User: The target is a bacterial phage baseplate plug family protein.

Target sequence: MTISTKLPLFSEDIYRYSVVLAGQVRYLRFYYNQRASSWHVDIENEGHQTVIKGLALVADYPMMQDYSITGWDGYLYLFPKSNAHLINLKDSKFTIAEHYELYHVYVPERDLE

Starting nanobody, numbered sequentially: QVQLVESGGGVVQAGGSLRLSCAASGSSSLILRMAWYRQAPGNVRRLVAAIYLFRGKINYEDSVRGRFTISRDNAENTVSLQMNSLKPEDTAIYYCNVESLRSSGGGDGGSWGQGTQVTVSS

Co-folded model of the target and the binder:
Amino acid sequence: MTISTKLPLFSEDIYRYSVVLAGQVRYLRFYYNQRASSWHVDIENEGHQTVIKGLALVADYPMMQDYSITGWDGYLYLFPKSNAHLINLKDSKFTIAEHYELYHVYVPERDLE
Amino acid sequence: QVQLVESGGGVVQAGGSLRLSCAASGSSSLILRMAWYRQAPGNVRRLVAAIYLFRGKINYEDSVRGRFTISRDNAENTVSLQMNSLKPEDTAIYYCNVESLRSSGGGDGGSWGQGTQVTVSS
Repeated sequence: MTISTKLPLFSEDIYRYSVVLAGQVRYLRFYYNQRASSWHVDIENEGHQTVIKGLALVADYPMMQDYSITGWDGYLYLFPKSNAHLINLKDSKFTIAEHYELYHVYVPERDLE
Repeated sequence: QVQLVESGGGVVQAGGSLRLSCAASGSSSLILRMAWYRQAPGNVRRLVAAIYLFRGKINYEDSVRGRFTISRDNAENTVSLQMNSLKPEDTAIYYCNVESLRSSGGGDGGSWGQGTQVTVSS
């Protein structure tokens, strides 16, 4: 069984919120990186220690799945709505929340049959 | 809404083979997991095999490992179950199940097919 959690996206240049992902409290900070022309996220654990910093959001890719990070489970997935695949992310500073949905996805160690 | 159509069931002699197929249509979101379940008369529905979109992780029930092979075609959203060395205890209704990005969430387990009967005679 897969478990997906929708992670809200907003239009502000920088914002932060907390969420429970795979049973762990996480602090997410989203910001637009002008130099890279892309959105990024920083993730902290419950103790405010870094899980990852500066992860670039890319569509149609299981972000962080290939990473070996202690205490992290699953991946982030930026899913394009409808025809959003026709929209270049570099031009999407203000429109990412309109055209994409962000999810955390994981498979529990125990199959919940 | 996702529509699921199973096919390939039937009656076969013990030691024979069948191939089940399930096509998913109407999904507006990514299909993360495709699975086969079975339900024998008087029993609960049980997982037979599951396949995941990323990294191709595959789970099998112990009783079918080495005999059954699950595979998926991501372009057509189709899952197949190749069933070899069939035994009478494999007799059941086989159900296709899919979990998509928006419908996976622990509780309801996504969408189900109508089921296809597999009967293995001695």

Advisor: All structures and binding outcomes here are computed predictions, with no assay behind them.

User: The first candidate is S29F+Y52E+R102T+G106S. Binder S29 rests on target F79, and Y52 hydrogen-bonds to M1's backbone and packs against T2 and V107. R102 and G106 make only glancing contact. Help, hindrance or neither for predicted binding?

Advisor: A large predicted hindrance. The pose shifts, E52 only brushes V107, and binder R33 loses target M1. Replacing an aromatic ring with a charge may be responsible, though the mutations aren't separated.

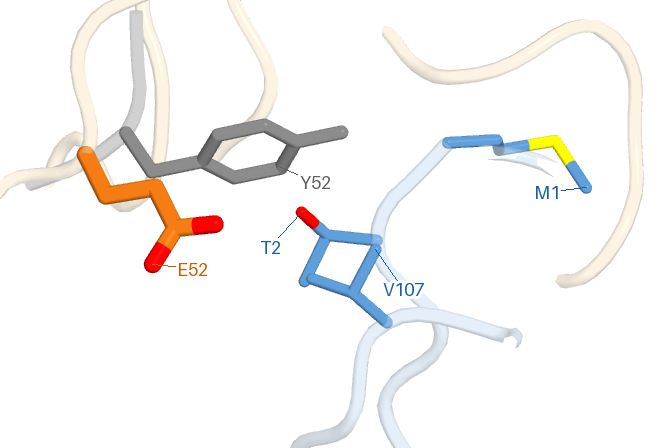
Y52E beside target M1, T2 and V107, with the old side chain gray, the new one orange and target residues blue. Dashes in these pictures mark polar contacts in a single prediction; the discussion ignores those that don't recur across predictions.

User: In the parent sequence, L30 touches target Y77 and F79, F54 touches P62, Y75 and Y77, and E99 hydrogen-bonds to T2. Which way does predicted affinity move with L30W+Y52H+F54L+E99Y?

Advisor: Sharply downward, with no reliable pose. Four contacting residues change together, so none can be singled out.

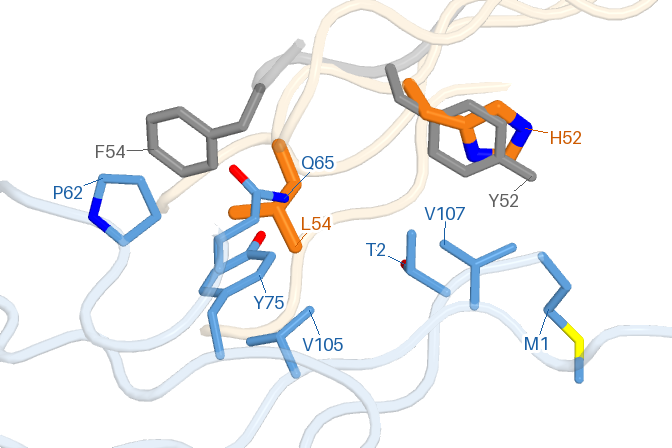
F54L and Y52H overlaid on the parent pose, near target M1, P62 and Y75.

User: L30R+G107S changes that same leucine and a binder glycine without steady contact. Does the modelled hold differ?

Advisor: Yes, it loses much of its hold, and its placement is uncertain. Either mutation could be responsible; serine might restrict a loop that needs glycine's flexibility.

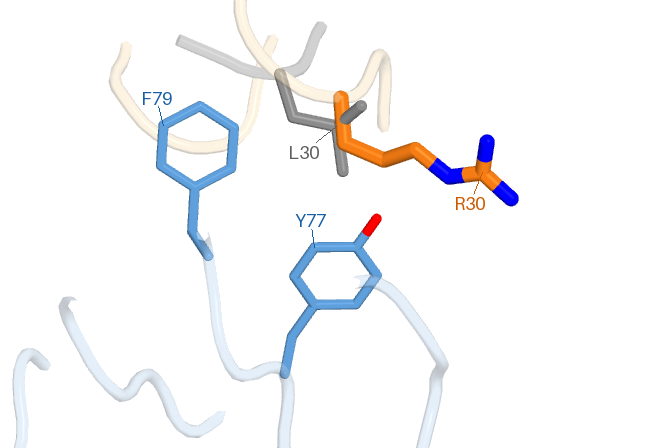
L30R beside target Y77 and F79.

User: Binder L32 packs against target T2 and V105, while G105 grazes T2. Does L32I+G105M weaken or strengthen the predicted association?

Advisor: It weakens it greatly, leaving no dependable pose. Isoleucine's branching near the backbone or methionine's bulk might fit poorly.

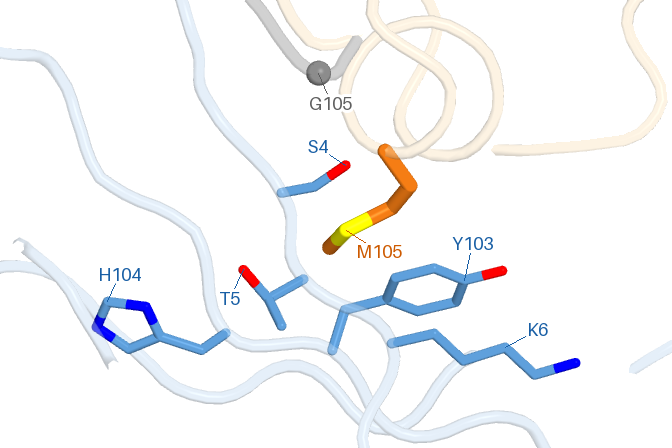
G105M overlaid on the parent pose, near target S4, K6 and Y103.

User: What is the verdict on F54V+S104A? F54 lies against target P62, Y75 and Y77, and S104 touches T2 and hydrogen-bonds to S4.

Advisor: A major hindrance, as predicted. V54 touches Q65 and Y75 but loses P62 and Y77, and alanine cannot keep the hydroxyl's bond. Binder K57 and N59 gain contacts, but valine is probably too small to replace the ring.

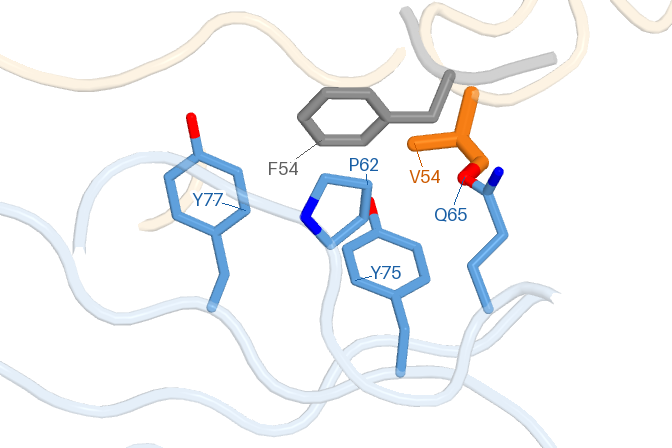
F54V among target P62, Q65, Y75 and Y77.

User: Binder L101 packs against target F79 and Y103, its backbone bonding to S4. Where does L101Y send affinity?

Advisor: Far downward in the prediction, with no trustworthy pose. This lone mutation suggests the site cannot accommodate a large, polar-tipped ring.

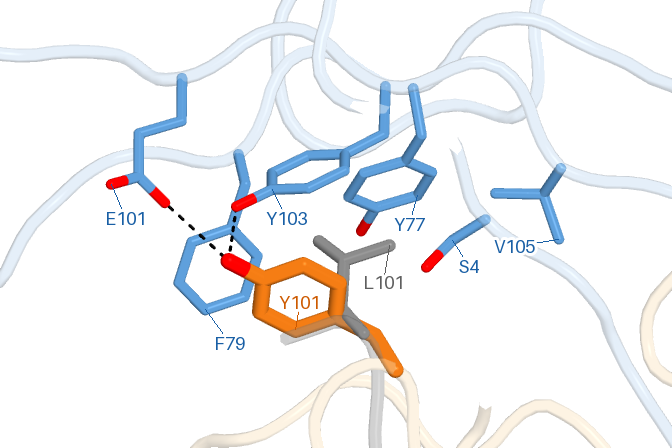
L101Y near target S4, F79 and Y103.

User: With L30F, replacing the leucine on target Y77 and F79, does the binder hold differently?

Advisor: Yes, its predicted hold is much poorer and its position unresolved. A rigid ring may fit badly against these target aromatics.

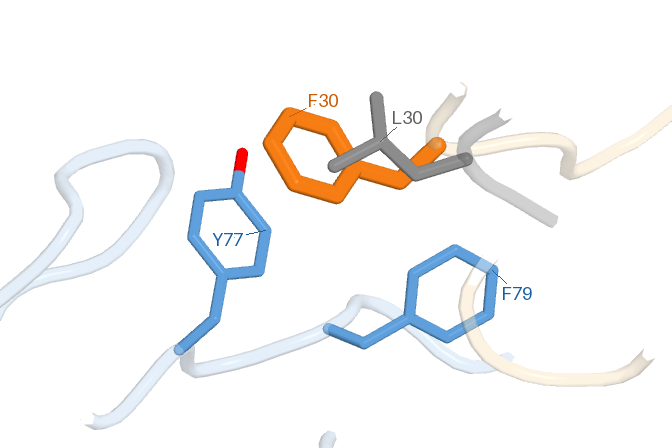
L30F beside target Y77 and F79.

User: Binder S29 touches target F79, while R55 touches Q65 and forms a salt bridge with D66. Does S29F+R55I weaken or strengthen the association?

Advisor: It strengthens the modelled association and becomes the parent sequence. I55 trades the salt bridge for packing on Y75 and V107, while binder K57 meets L112 and N59 bonds to D111's backbone. F29 only skims F79, so I55's hydrophobic contact is the likelier cause.

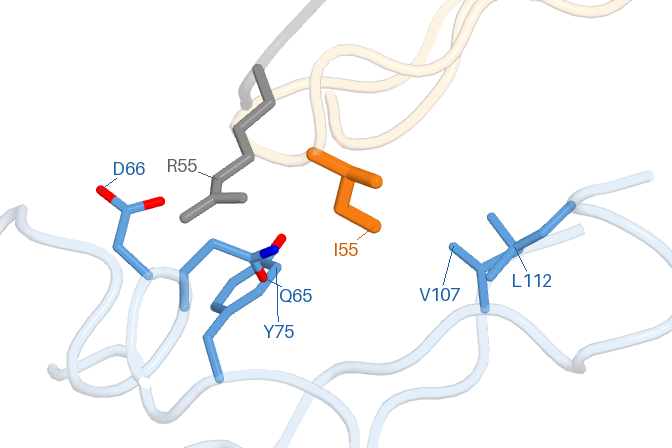
R55I near target Q65, D66, Y75 and V107.

User: How about N59Y+G105S, changing that partner of target D111 and the glycine grazing T2?

Advisor: Neither help nor hindrance to predicted binding, so the parent stays. Y59 packs against L112 and E113 and bonds to E113's backbone, but the D111 bond goes, as does binder S104's bond to S4. Gains and losses may cancel.

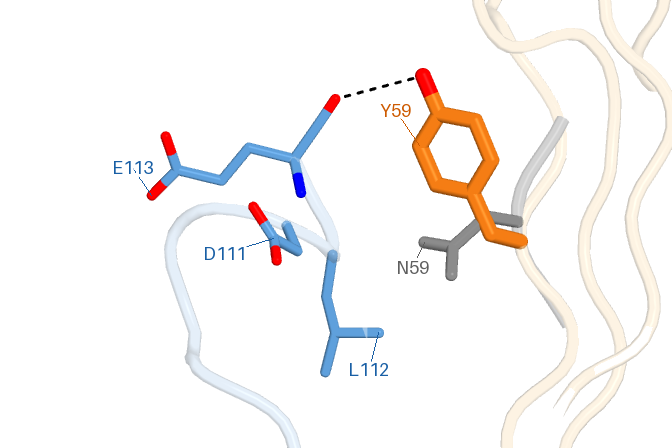
N59Y beside target D111, L112 and E113.

User: Binder S28 lightly touches target F79 and S82. Which way does S28F move affinity?

Advisor: Predicted affinity stays put, and the mutation isn't kept. F28 spreads across F79 through S82 and H85, but binder L101 loses F79 and S104 loses its S4 bond, perhaps offsetting the added packing.

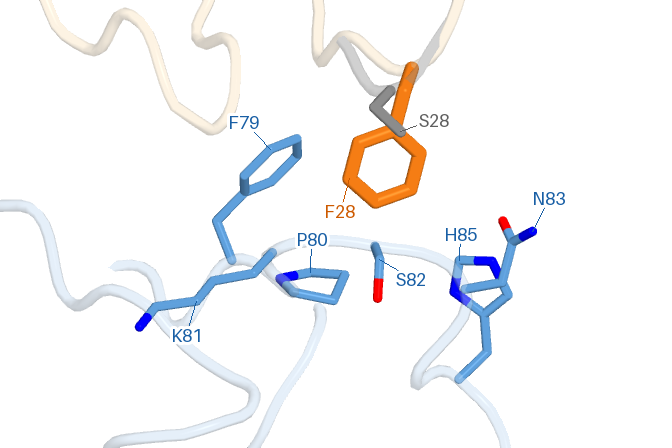
S28F beside target F79 through N83 and H85.

User: Binder K57 packs on target L112 and bonds to its backbone; E99 touches M1 and bonds twice to T2. Does K57Y+E99D change the hold?

Advisor: Yes, the computed hold falls steeply, with no convincing pose. Aspartate may be too short to reach T2, although tyrosine could also be at fault.

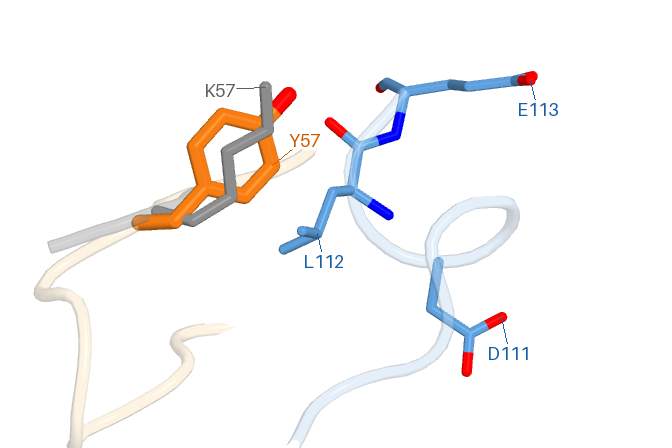
K57Y overlaid on the parent pose, beside target D111, L112 and E113.

User: I55 sits on target Y75 and V107, and S104 bonds to S4. Does I55R+S104G weaken or strengthen the association?

Advisor: It is predicted to weaken it. R55 bonds to Q65 and Y67, and the binder's backbone gains bonds to E101 and S4, but R102 loses its salt bridge to E101. The result fits a preference for hydrophobic packing at 55, without isolating it.

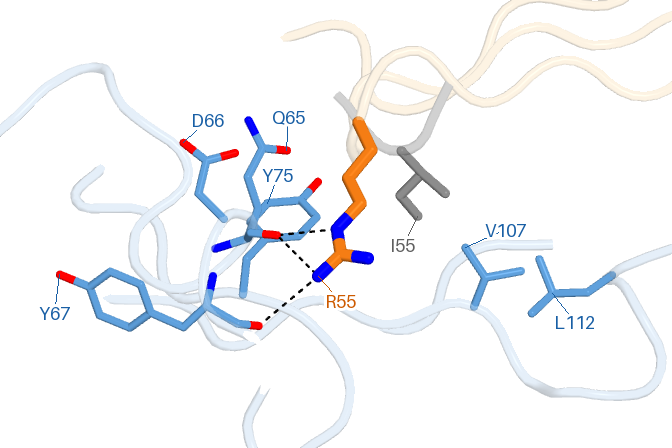
I55R near target Q65, Y67, Y75 and V107.

User: Y52 now packs on target T2 and V107, and L101 on F79 and Y103. Your verdict on Y52L+L101I?

Advisor: No real predicted difference, and the parent stands. L52 keeps only V107, while I101 adds Y77, V105 and a backbone bond to S4. Binder R33 gains T2 and I55 loses Y75. Aliphatic side chains seem tolerable at both positions, at least together.

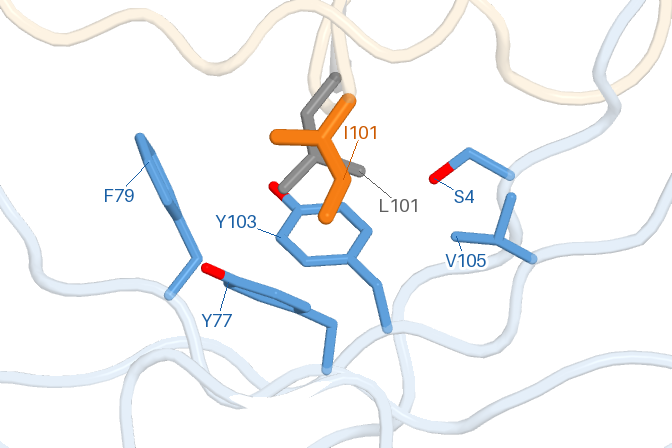
L101I among target S4, Y77, F79, Y103 and V105.

User: Next is S28N+S100A+R102T+S103P. Binder S28 brushes target F79 and S82, R102 touches F79 and pairs with E101, and S100 and S103 lack steady contacts. Where does affinity go?

Advisor: Upward in the prediction, making this the parent sequence. N28 bonds to the backbone of P80 and K81, and P103 packs against F79. T102 gives up the salt bridge, A100 makes no steady contact, and S104 loses its S4 bond. The new bonds and a proline-stiffened loop may help, but credit cannot be divided.

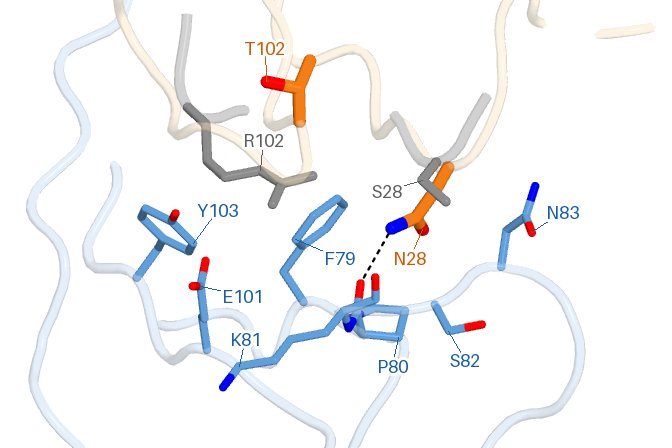
S28N and R102T near target F79, P80, K81 and E101.

User: N28 has those bonds and touches target S82; F54 still covers P62, Y75 and Y77. Does N28E+F54W alter the hold?

Advisor: Yes, the modelled hold loosens. W54 keeps the same partners, while E28 retains only S82. Glutamate lacks asparagine's hydrogen-bond donor, a plausible cause, though tryptophan's bulk may contribute.

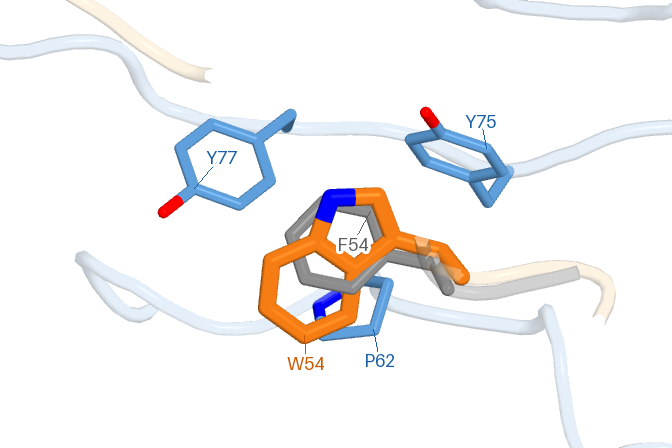
F54W against target P62, Y75 and Y77.

User: L30 still lies on target Y77 and F79. Does L30R alone weaken or strengthen the association?

Advisor: It strengthens the predicted association and is carried forward. R30 keeps both contacts and adds a salt bridge to D60, while binder I55 gains Q65 and L101 gains Y77. Its flexible stem probably packs like leucine while its tip reaches the acid. The earlier loss with L30R may reflect G107S or the different parent.

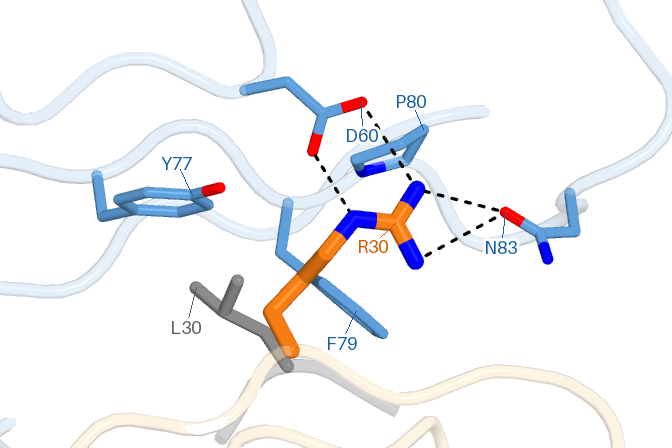
L30R near target D60, Y77 and F79.

User: R30K+Y52V+F54V+E99L changes that arginine, the rings on target M1 and Y75, and the glutamate bonded to T2. Help or hindrance?

Advisor: A severe predicted hindrance, with no credible pose. Shrinking both rings and removing the carboxylate probably strips away too much.

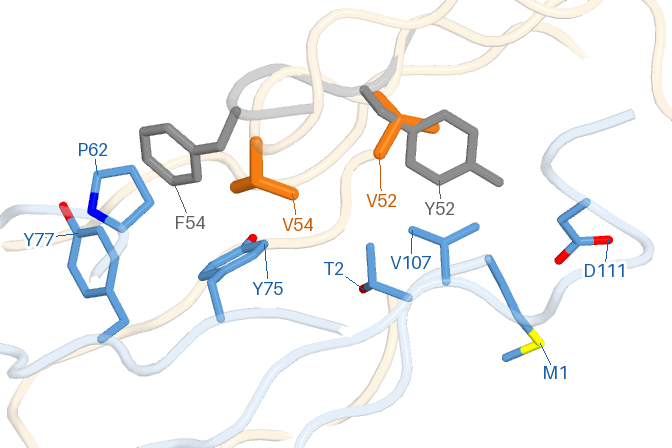
F54V and Y52V overlaid on the parent pose, near target M1, Y75 and V107.

User: Which design is best overall?

Advisor: The one carrying S28N+S29F+L30R+R55I+S100A+R102T+S103P, predicted to bind far better than the start, with a confidently modelled interface.

Final sequence: QVQLVESGGGVVQAGGSLRLSCAASGSNFRILRMAWYRQAPGNVRRLVAAIYLFIGKINYEDSVRGRFTISRDNAENTVSLQMNSLKPEDTAIYYCNVEALTPSGGGDGGSWGQGTQVTVSS

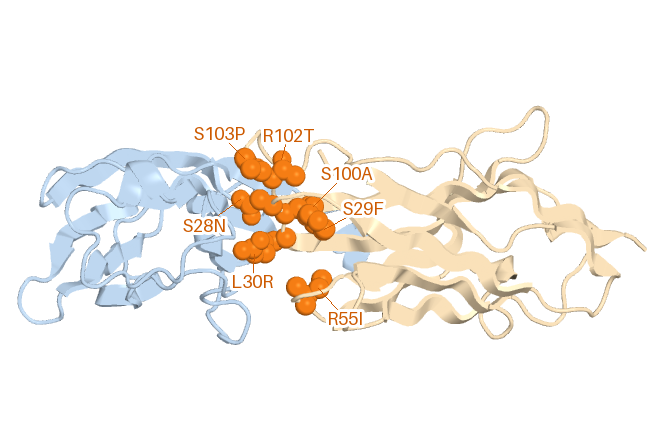
The final complex, target pale blue and binder pale orange, with mutated side chains as orange spheres.

User: What does this target want from a binder?

Advisor: The predictions favor covering its aromatic strand residues and making polar bonds nearby. That means binder F54 on target P62, Y75 and Y77, a hydrophobic I55 on Y75 and V107, and leucine or perhaps isoleucine at 101 against F79 and Y103, with P103 alongside. R30 combines packing with a salt bridge to D60, and N28 bonds to the backbone of P80 and K81. Binder L32, R33, Y52 and E99 hold the target's N-terminus, while K57 and N59 reach L112 and D111.

The clearest things to avoid are phenylalanine at 30 and tyrosine at 101. Shrinking F54, replacing E99 and putting an acid at 28 or 52 also look unfavorable, though only combined mutations support this. Extra contacts alone, as with S28F, need not improve predicted binding.